# Nanobody edits against an Anaerolineae MoaD/ThiS family protein

This site on a MoaD/ThiS family protein from Anaerolineae asks a binder to handle several kinds of chemistry at once. Aliphatic side chains share the surface with lysines and a histidine, and the chain ends in two glycines that offer only backbone.

Target sequence: MNVNIEFTGVSRVLTGQPGCSLTLNPGDTIREVIIALGKQYPALIGDIITKDGKNLVATNVFSLNGKKILHESDLQFQPADGDKLILLSLLAGG

Starting nanobody: QVQLQESGGGLVQAGGSLRLSCAASGSTFGINIMGWYRQAPGKQRELLASIFSDGYTYYADSVKDRFTISRDNAKNTVYLQINSLKPEDTAVYYCNSLNLGESGELLVYWGQGTQVTVSS

Backbone model:
Amino acid sequence: MNVNIEFTGVSRVLTGQPGCSLTLNPGDTIREVIIALGKQYPALIGDIITKDGKNLVATNVFSLNGKKILHESDLQFQPADGDKLILLSLLAGG
Amino acid sequence: QVQLQESGGGLVQAGGSLRLSCAASGSTFGINIMGWYRQAPGKQRELLASIFSDGYTYYADSVKDRFTISRDNAKNTVYLQINSLKPEDTAVYYCNSLNLGESGELLVYWGQGTQVTVSS
Repeated sequence: MNVNIEFTGVSRVLTGQPGCSLTLNPGDTIREVIIALGKQYPALIGDIITKDGKNLVATNVFSLNGKKILHESDLQFQPADGDKLILLSLLAGG
Repeated sequence: QVQLQESGGGLVQAGGSLRLSCAASGSTFGINIMGWYRQAPGKQRELLASIFSDGYTYYADSVKDRFTISRDNAKNTVYLQINSLKPEDTAVYYCNSLNLGESGELLVYWGQGTQVTVSS
């Protein structure tokens, strides 16, 4: 299963890339996406991803396909193959 | 194009309250997130609260017990109720609007700011 990540603002600067593709196991959730991003892009740890690598810092959210926001209560949401997750910081307004 | 107009600032004694308003005009697209920030002299602008188009709210820890963000969709207006004001709350308060499109484009709009001054 492949999920497409798009980086905006600070996350684009920290990763040096506009986005990436993650290969996940079927049934993997948003938490596994966060874990995989922290492993691939350690620079996200601290500002974007919490130090334990398992959550977004509270000022950061994913948009699912540009149509809805996934909040912290959605960490168990299972993305589908080909889904786009746009990583947005509330601090991007600065 | 979105234009934002803040109002409701002024001089208030410590312990007092104000309600700030941010009227938005123009068209939004995609996901909309409205927020309130403040900037005191010599300090960086800080995020205080945000309200998402789906109704979700975020508050910075420093203000979550005293500030309340709300929105009136019919008036296209976002409010910040600021209670139990302290002299350290003195700052220019800014409204902003984040619009995230389906293709990941992010547009950010700012108001001109409204001054809040809290006297002892």

Every outcome here comes from a predicted interface, and neither structures nor affinities are measured. Numbering is sequential along each chain, with no antibody scheme. Residues are the binder's unless marked as the target's. Each trial edits the best design so far and is compared with it.

Trial 1. The D54P variant is predicted to bind far worse than the starting design. In CDR2, D54 hydrogen-bonds to target H71, whereas proline makes no lasting contact, and E102 also loses touch with target K67. The missing bond probably matters, though proline may distort the loop as well.

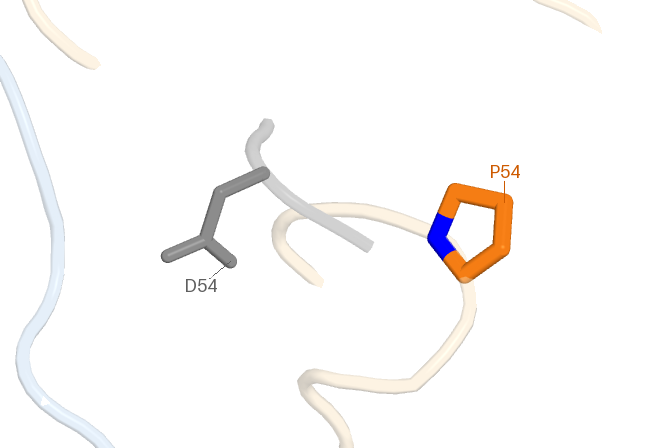
D54P with the old binder laid onto the new pose; close-ups show old side chains gray, new ones orange and target residues blue, though none is near enough here. Dashes in these pictures mark polar contacts in a single prediction; a bond that most other predictions lack is treated as absent in the text.

Trial 2. In silico, Y58F with G104R should lower affinity. F58 in CDR2 keeps the tyrosine's contacts with target A58, T59 and L90. In CDR3, where glycine only grazes the target, R104 hydrogen-bonds to the backbone of target N65 but brings its positive charge near target K84. E102 loses its contacts too. The arginine is a plausible cause, but neither edit is tested alone.

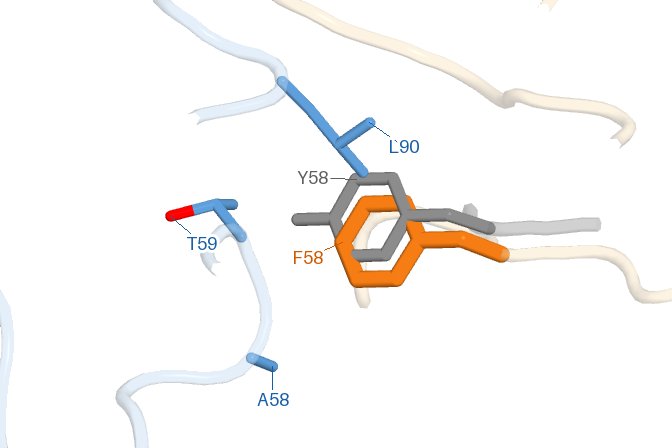
Y58F with target A58, T59 and L90.

Trial 3. Following Y56D and E102R, the target is expected to be bound far more weakly. Beforehand, Y56 in CDR2 rests against target H71, and E102 in CDR3 against target G66 and K67. The variant cannot be placed reliably, so ring loss and repulsion from the lysine remain possible explanations only.

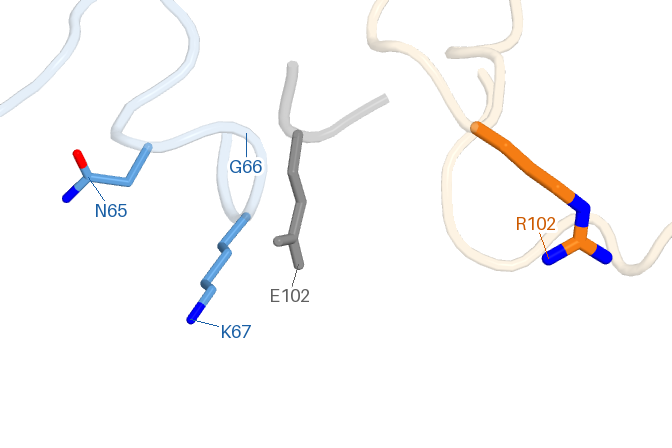
E102R laid onto the earlier design's pose, with target N65, G66 and K67.

Trial 4. With F52R and Y56M, computed affinity falls steeply. Both CDR2 rings touch target H71, and F52 also covers target V61, I69 and L90. A charge would probably suit that nonpolar patch badly, but no dependable pose emerges and the two effects cannot be separated.

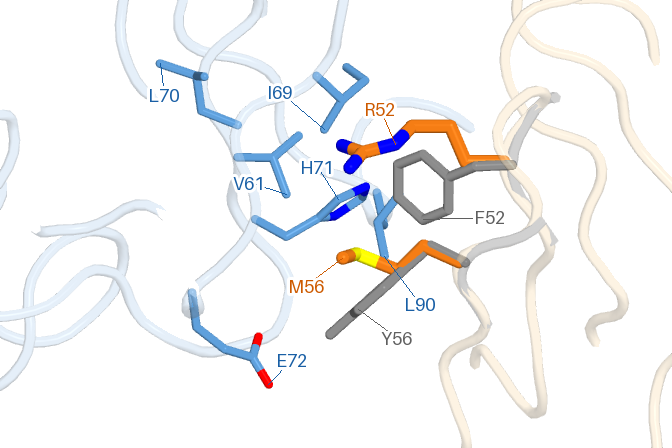
F52R and Y56M laid onto the earlier design's pose, with target V61, I69, H71 and L90.

Trial 5. In this binder, T57A reduces predicted binding. Neither side chain at this CDR2 position stays in contact with the target. E102 loses its backbone hydrogen bond to target K84, but the contacts do not show how the edit would cause that.

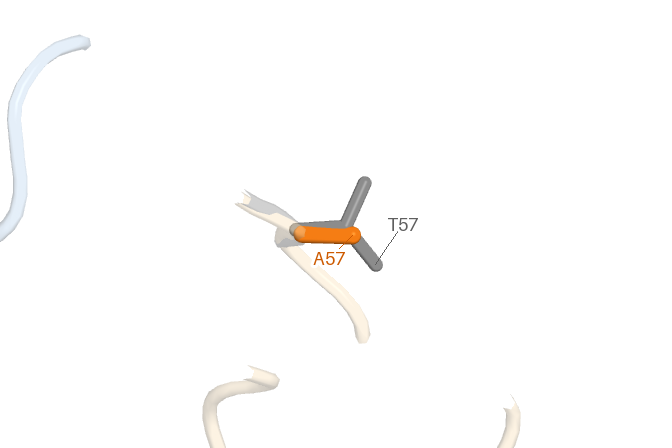
T57A with the old binder laid onto the new pose.

Trial 6. The Y58G variant's modelled binding is judged worse than that of the best design so far. Glycine gives up the contacts with target A58, T59 and L90, while framework L47 trades target L90 and L91 for target T59. The ring seems to support neighbouring packing as well as its own.

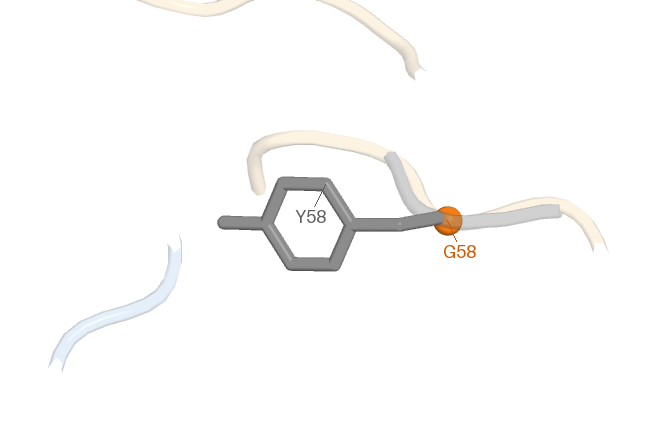
Y58G with the old binder laid onto the new pose.

Trial 7. In silico, L98M should raise affinity, and the edit is carried forward. L98 in CDR3 sits against target L90, while methionine only brushes target S89 and L90. The backbone hydrogen bond to target K84 passes from E102 to S103. A flexible, unbranched side chain may accommodate the target's tail better, though the contacts give no clear explanation.

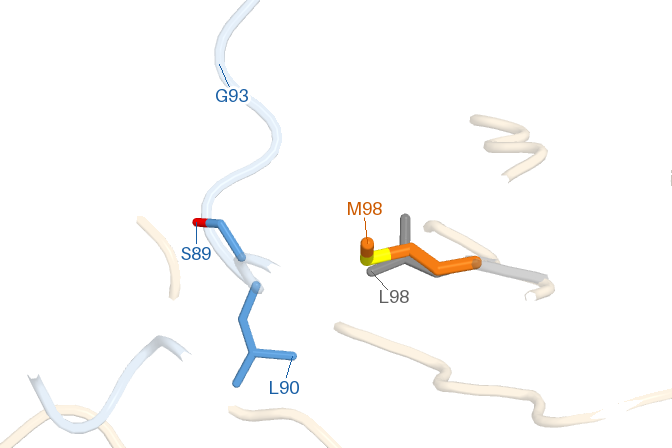
L98M with target S89, L90 and G93.

Trial 8. Following S103I, the target is predicted to be bound about as well as before, and the edit is not kept. This CDR3 position exchanges its backbone hydrogen bond to target K84 for glancing contact with target E6, K84 and I86. M98 reaches target L88, so gains and losses may cancel.

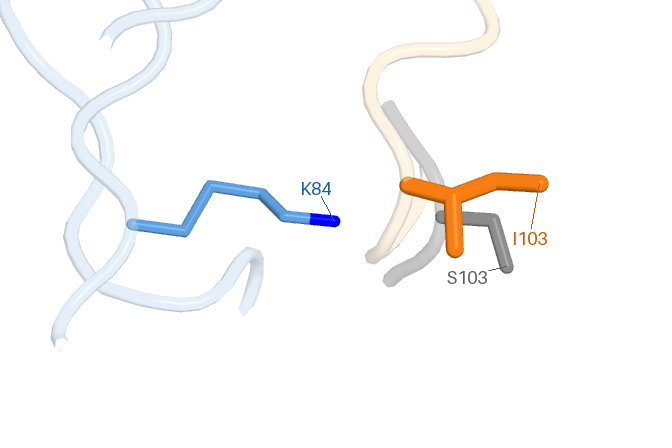
S103I with target K84.

Trial 9. With Y56S, predicted affinity drops sharply. Serine still touches target H71 and adds a hydrogen bond to it, but the binder shifts. Framework Y37 loses its bond to the backbone of target L90, and L47 and L100 part from target L91 and L88 respectively. The ring may help set the binder's orientation.

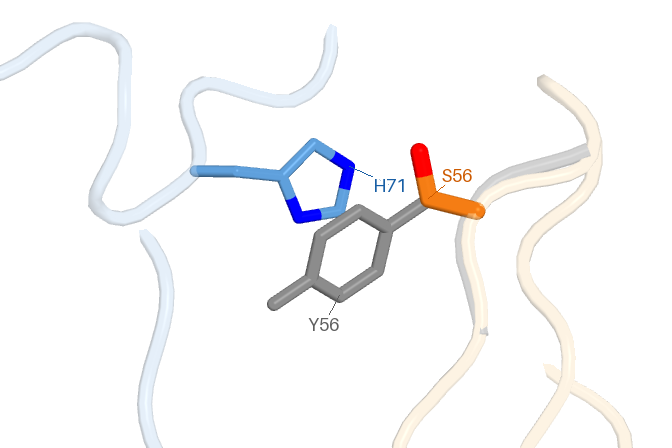
Y56S with target H71.

Trial 10. Y58V reduces modelled binding. Valine retains target T59 and L90 but misses target A58, and both I33 and S50 come away from target L90. New contacts elsewhere do not compensate. A short nonpolar side chain apparently cannot replace the broad ring.

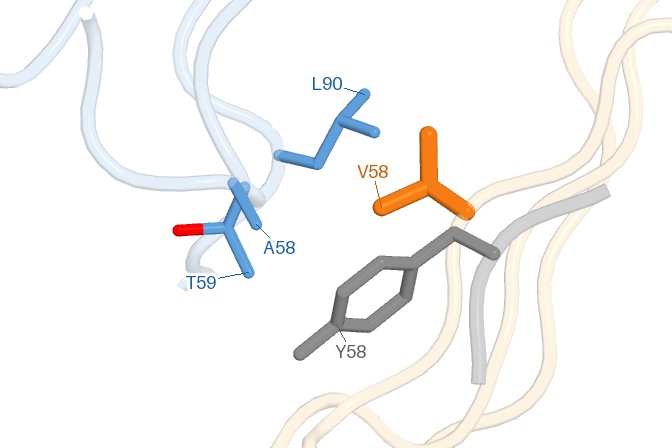
Y58V with target A58, T59 and L90.

Trial 11. The M98D variant is computed to bind far worse than the best design so far. Methionine lies lightly against target S89 and L90, while the aspartate's contacts are unknown because the pose is uncertain. Stripping water from a carboxylate beside the nonpolar tail would probably be costly.

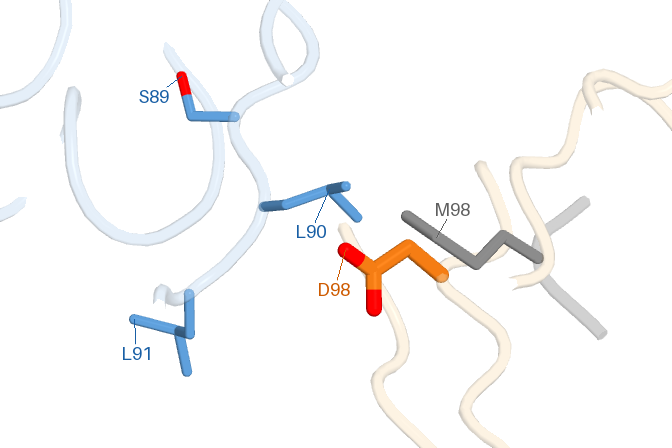
M98D with target S89, L90 and L91.

Trial 12. In silico, I31Q should lower affinity greatly. I31 in CDR1 lies along target G66, K67, K68 and I69. Glutamine keeps the last two and hydrogen-bonds to the backbone of target I69, but the binder moves, and L47, S50 and F52 all leave target L90. The polar bond seems a poor exchange for that packing.

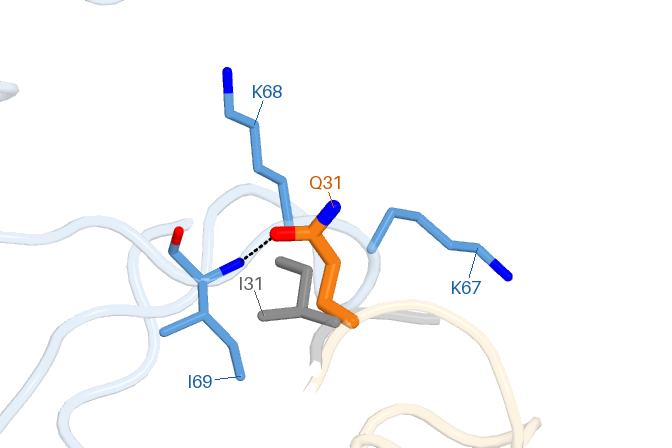
I31Q with target K67, K68 and I69, the old binder laid onto the new pose.

Trial 13. Following E105P, the target is expected to be bound better, and the edit joins L98M. Neither residue at this CDR3 position holds a target contact, and S103 loses its backbone bond to target K84, so contacts do not explain the gain. Proline restricts the backbone and may favor a useful loop shape.

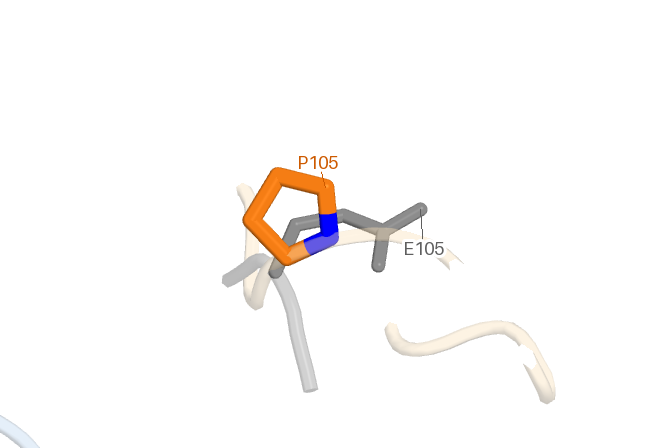
E105P, with no target residue near enough to draw.

Trial 14. With Y56S, now on the design containing P105, computed affinity falls. Serine again hydrogen-bonds to target H71, this time without the packing that tyrosine provides. That histidine appears better served by an aromatic surface here than by a small polar partner.

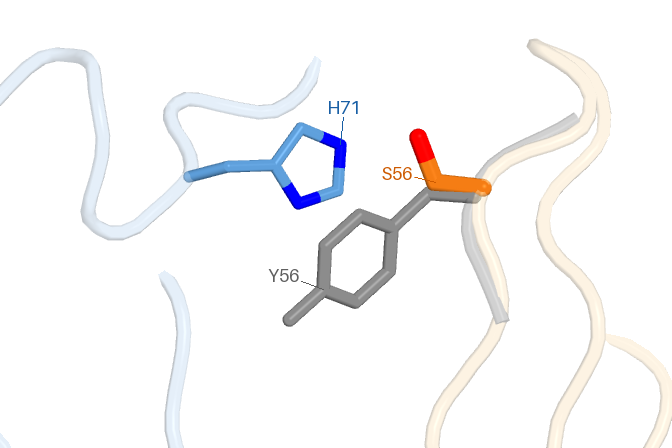
Y56S with target H71.

Trial 15. Together, G101S and G104S boost predicted binding, and both are kept. In CDR3, S101 skims target G66 just as glycine does, and position 104 remains without a stable contact. However, E102 gains a salt bridge to target K67. A less flexible loop may position the glutamate better, though neither serine can be credited alone.

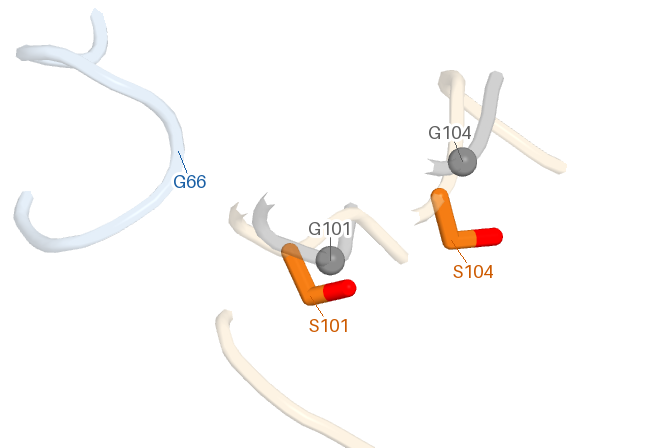
G101S and G104S with target G66.

Trial 16. The I31Q variant of this updated design is predicted to bind far worse. Isoleucine's contact along target G66 to I69 dwindles to a faint touch on target K67. Y58 leaves target L90, L100 leaves target I86, and D54 nears the like charge of target D74. Again, the isoleucine appears to help seat the wider interface.

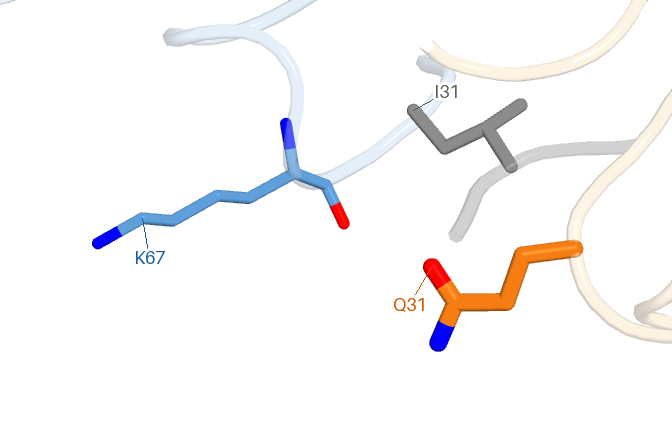
I31Q with target K67, the old binder laid onto the new pose.

Trial 17. In silico, Y56S with E102L should weaken binding severely. S56 replaces ring packing with a hydrogen bond to target H71. L102 meets target N65, giving up the salt bridge to target K67 and a backbone-to-backbone bond with target G66. Y56S is already unfavorable alone, so the leucine's share is uncertain.

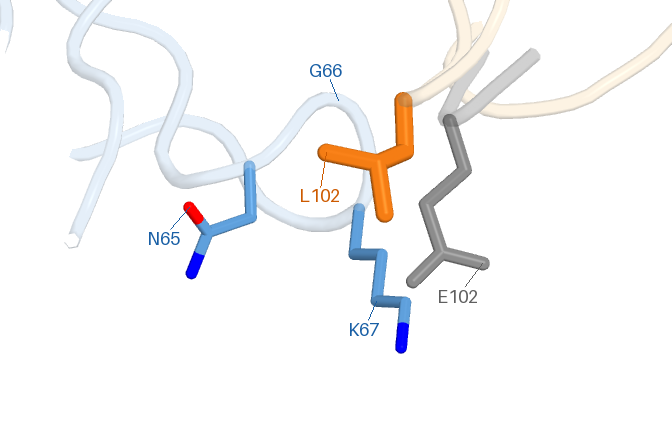
E102L with target N65, G66 and K67.

Trial 18. Following N96V and L106N, the target is expected to be held far less well. In the unedited CDR3, N96 hydrogen-bonds to the backbone of target G93, and L106 nestles against target T8, L88 and G94. The variant yields no trustworthy pose. Valine's side chain cannot hydrogen-bond and asparagine is less hydrophobic than leucine, so either edit could be responsible.

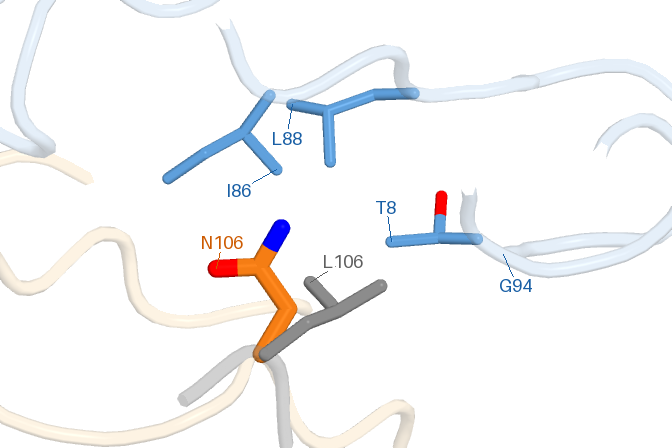
L106N laid onto the earlier design's pose, with target T8, I86, L88 and G94.

Trial 19. With P105L, modelled affinity falls. Leucine, like proline, makes no persistent target contact. S104 gains a hydrogen bond to target E6 and contact with target I86, and E102 a backbone bond to target K84. However, E102 loses its salt bridge to target K67, and M98 leaves target G94. This fits an indirect role for proline in shaping CDR3.

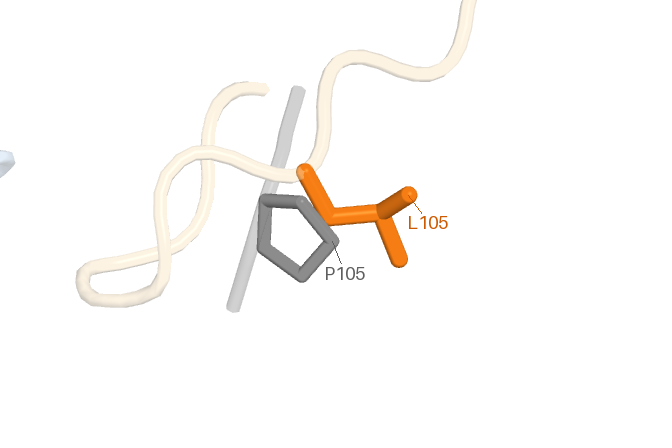
P105L, with no target residue near enough to draw.

The best design overall comes from trial 15 and carries L98M, G101S, G104S and E105P. It is predicted to bind far better than the start, and its interface is modelled with confidence.

Final sequence: QVQLQESGGGLVQAGGSLRLSCAASGSTFGINIMGWYRQAPGKQRELLASIFSDGYTYYADSVKDRFTISRDNAKNTVYLQINSLKPEDTAVYYCNSMNLSESSPLLVYWGQGTQVTVSS

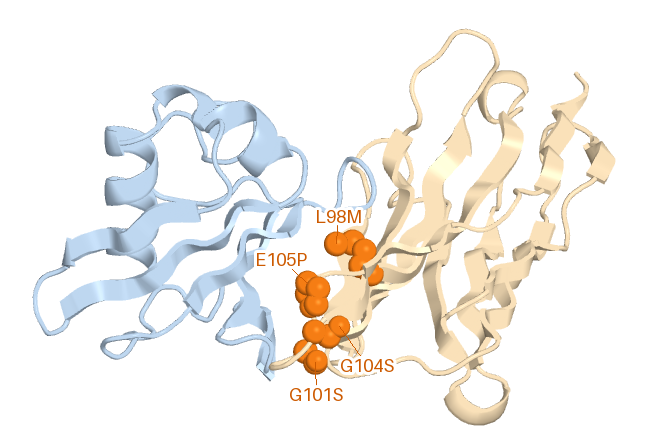
The final complex, with the target pale blue, the binder pale orange and the side chains that differ from the start as orange spheres.

Against this target, the predictions favor keeping nonpolar and aromatic packing in CDR1 and CDR2. That means aliphatic I31 along target G66 to I69, the Y56 ring against target H71, and the Y58 ring over target A58, T59 and L90. They also favor D54 as a hydrogen-bond partner for target H71. F52 and L106 cover further hydrophobic surface, though each is tested only in a paired edit.

At the target's tail, the favored model surrounds target L90 with I33, L47, F52 and Y58, bonds to the backbone through Y37 and N96, and lays flexible, uncharged M98 against target G93 and G94. In CDR3, the predictions favor P105 and the S101/S104 pair, which may shape the loop so that acidic E102 meets target K67.

They disfavor shrinking the rings at 56 and 58, proline at 54, alanine at 57, aspartate at 98, and trading packing for a hydrogen bond at 31 or 56.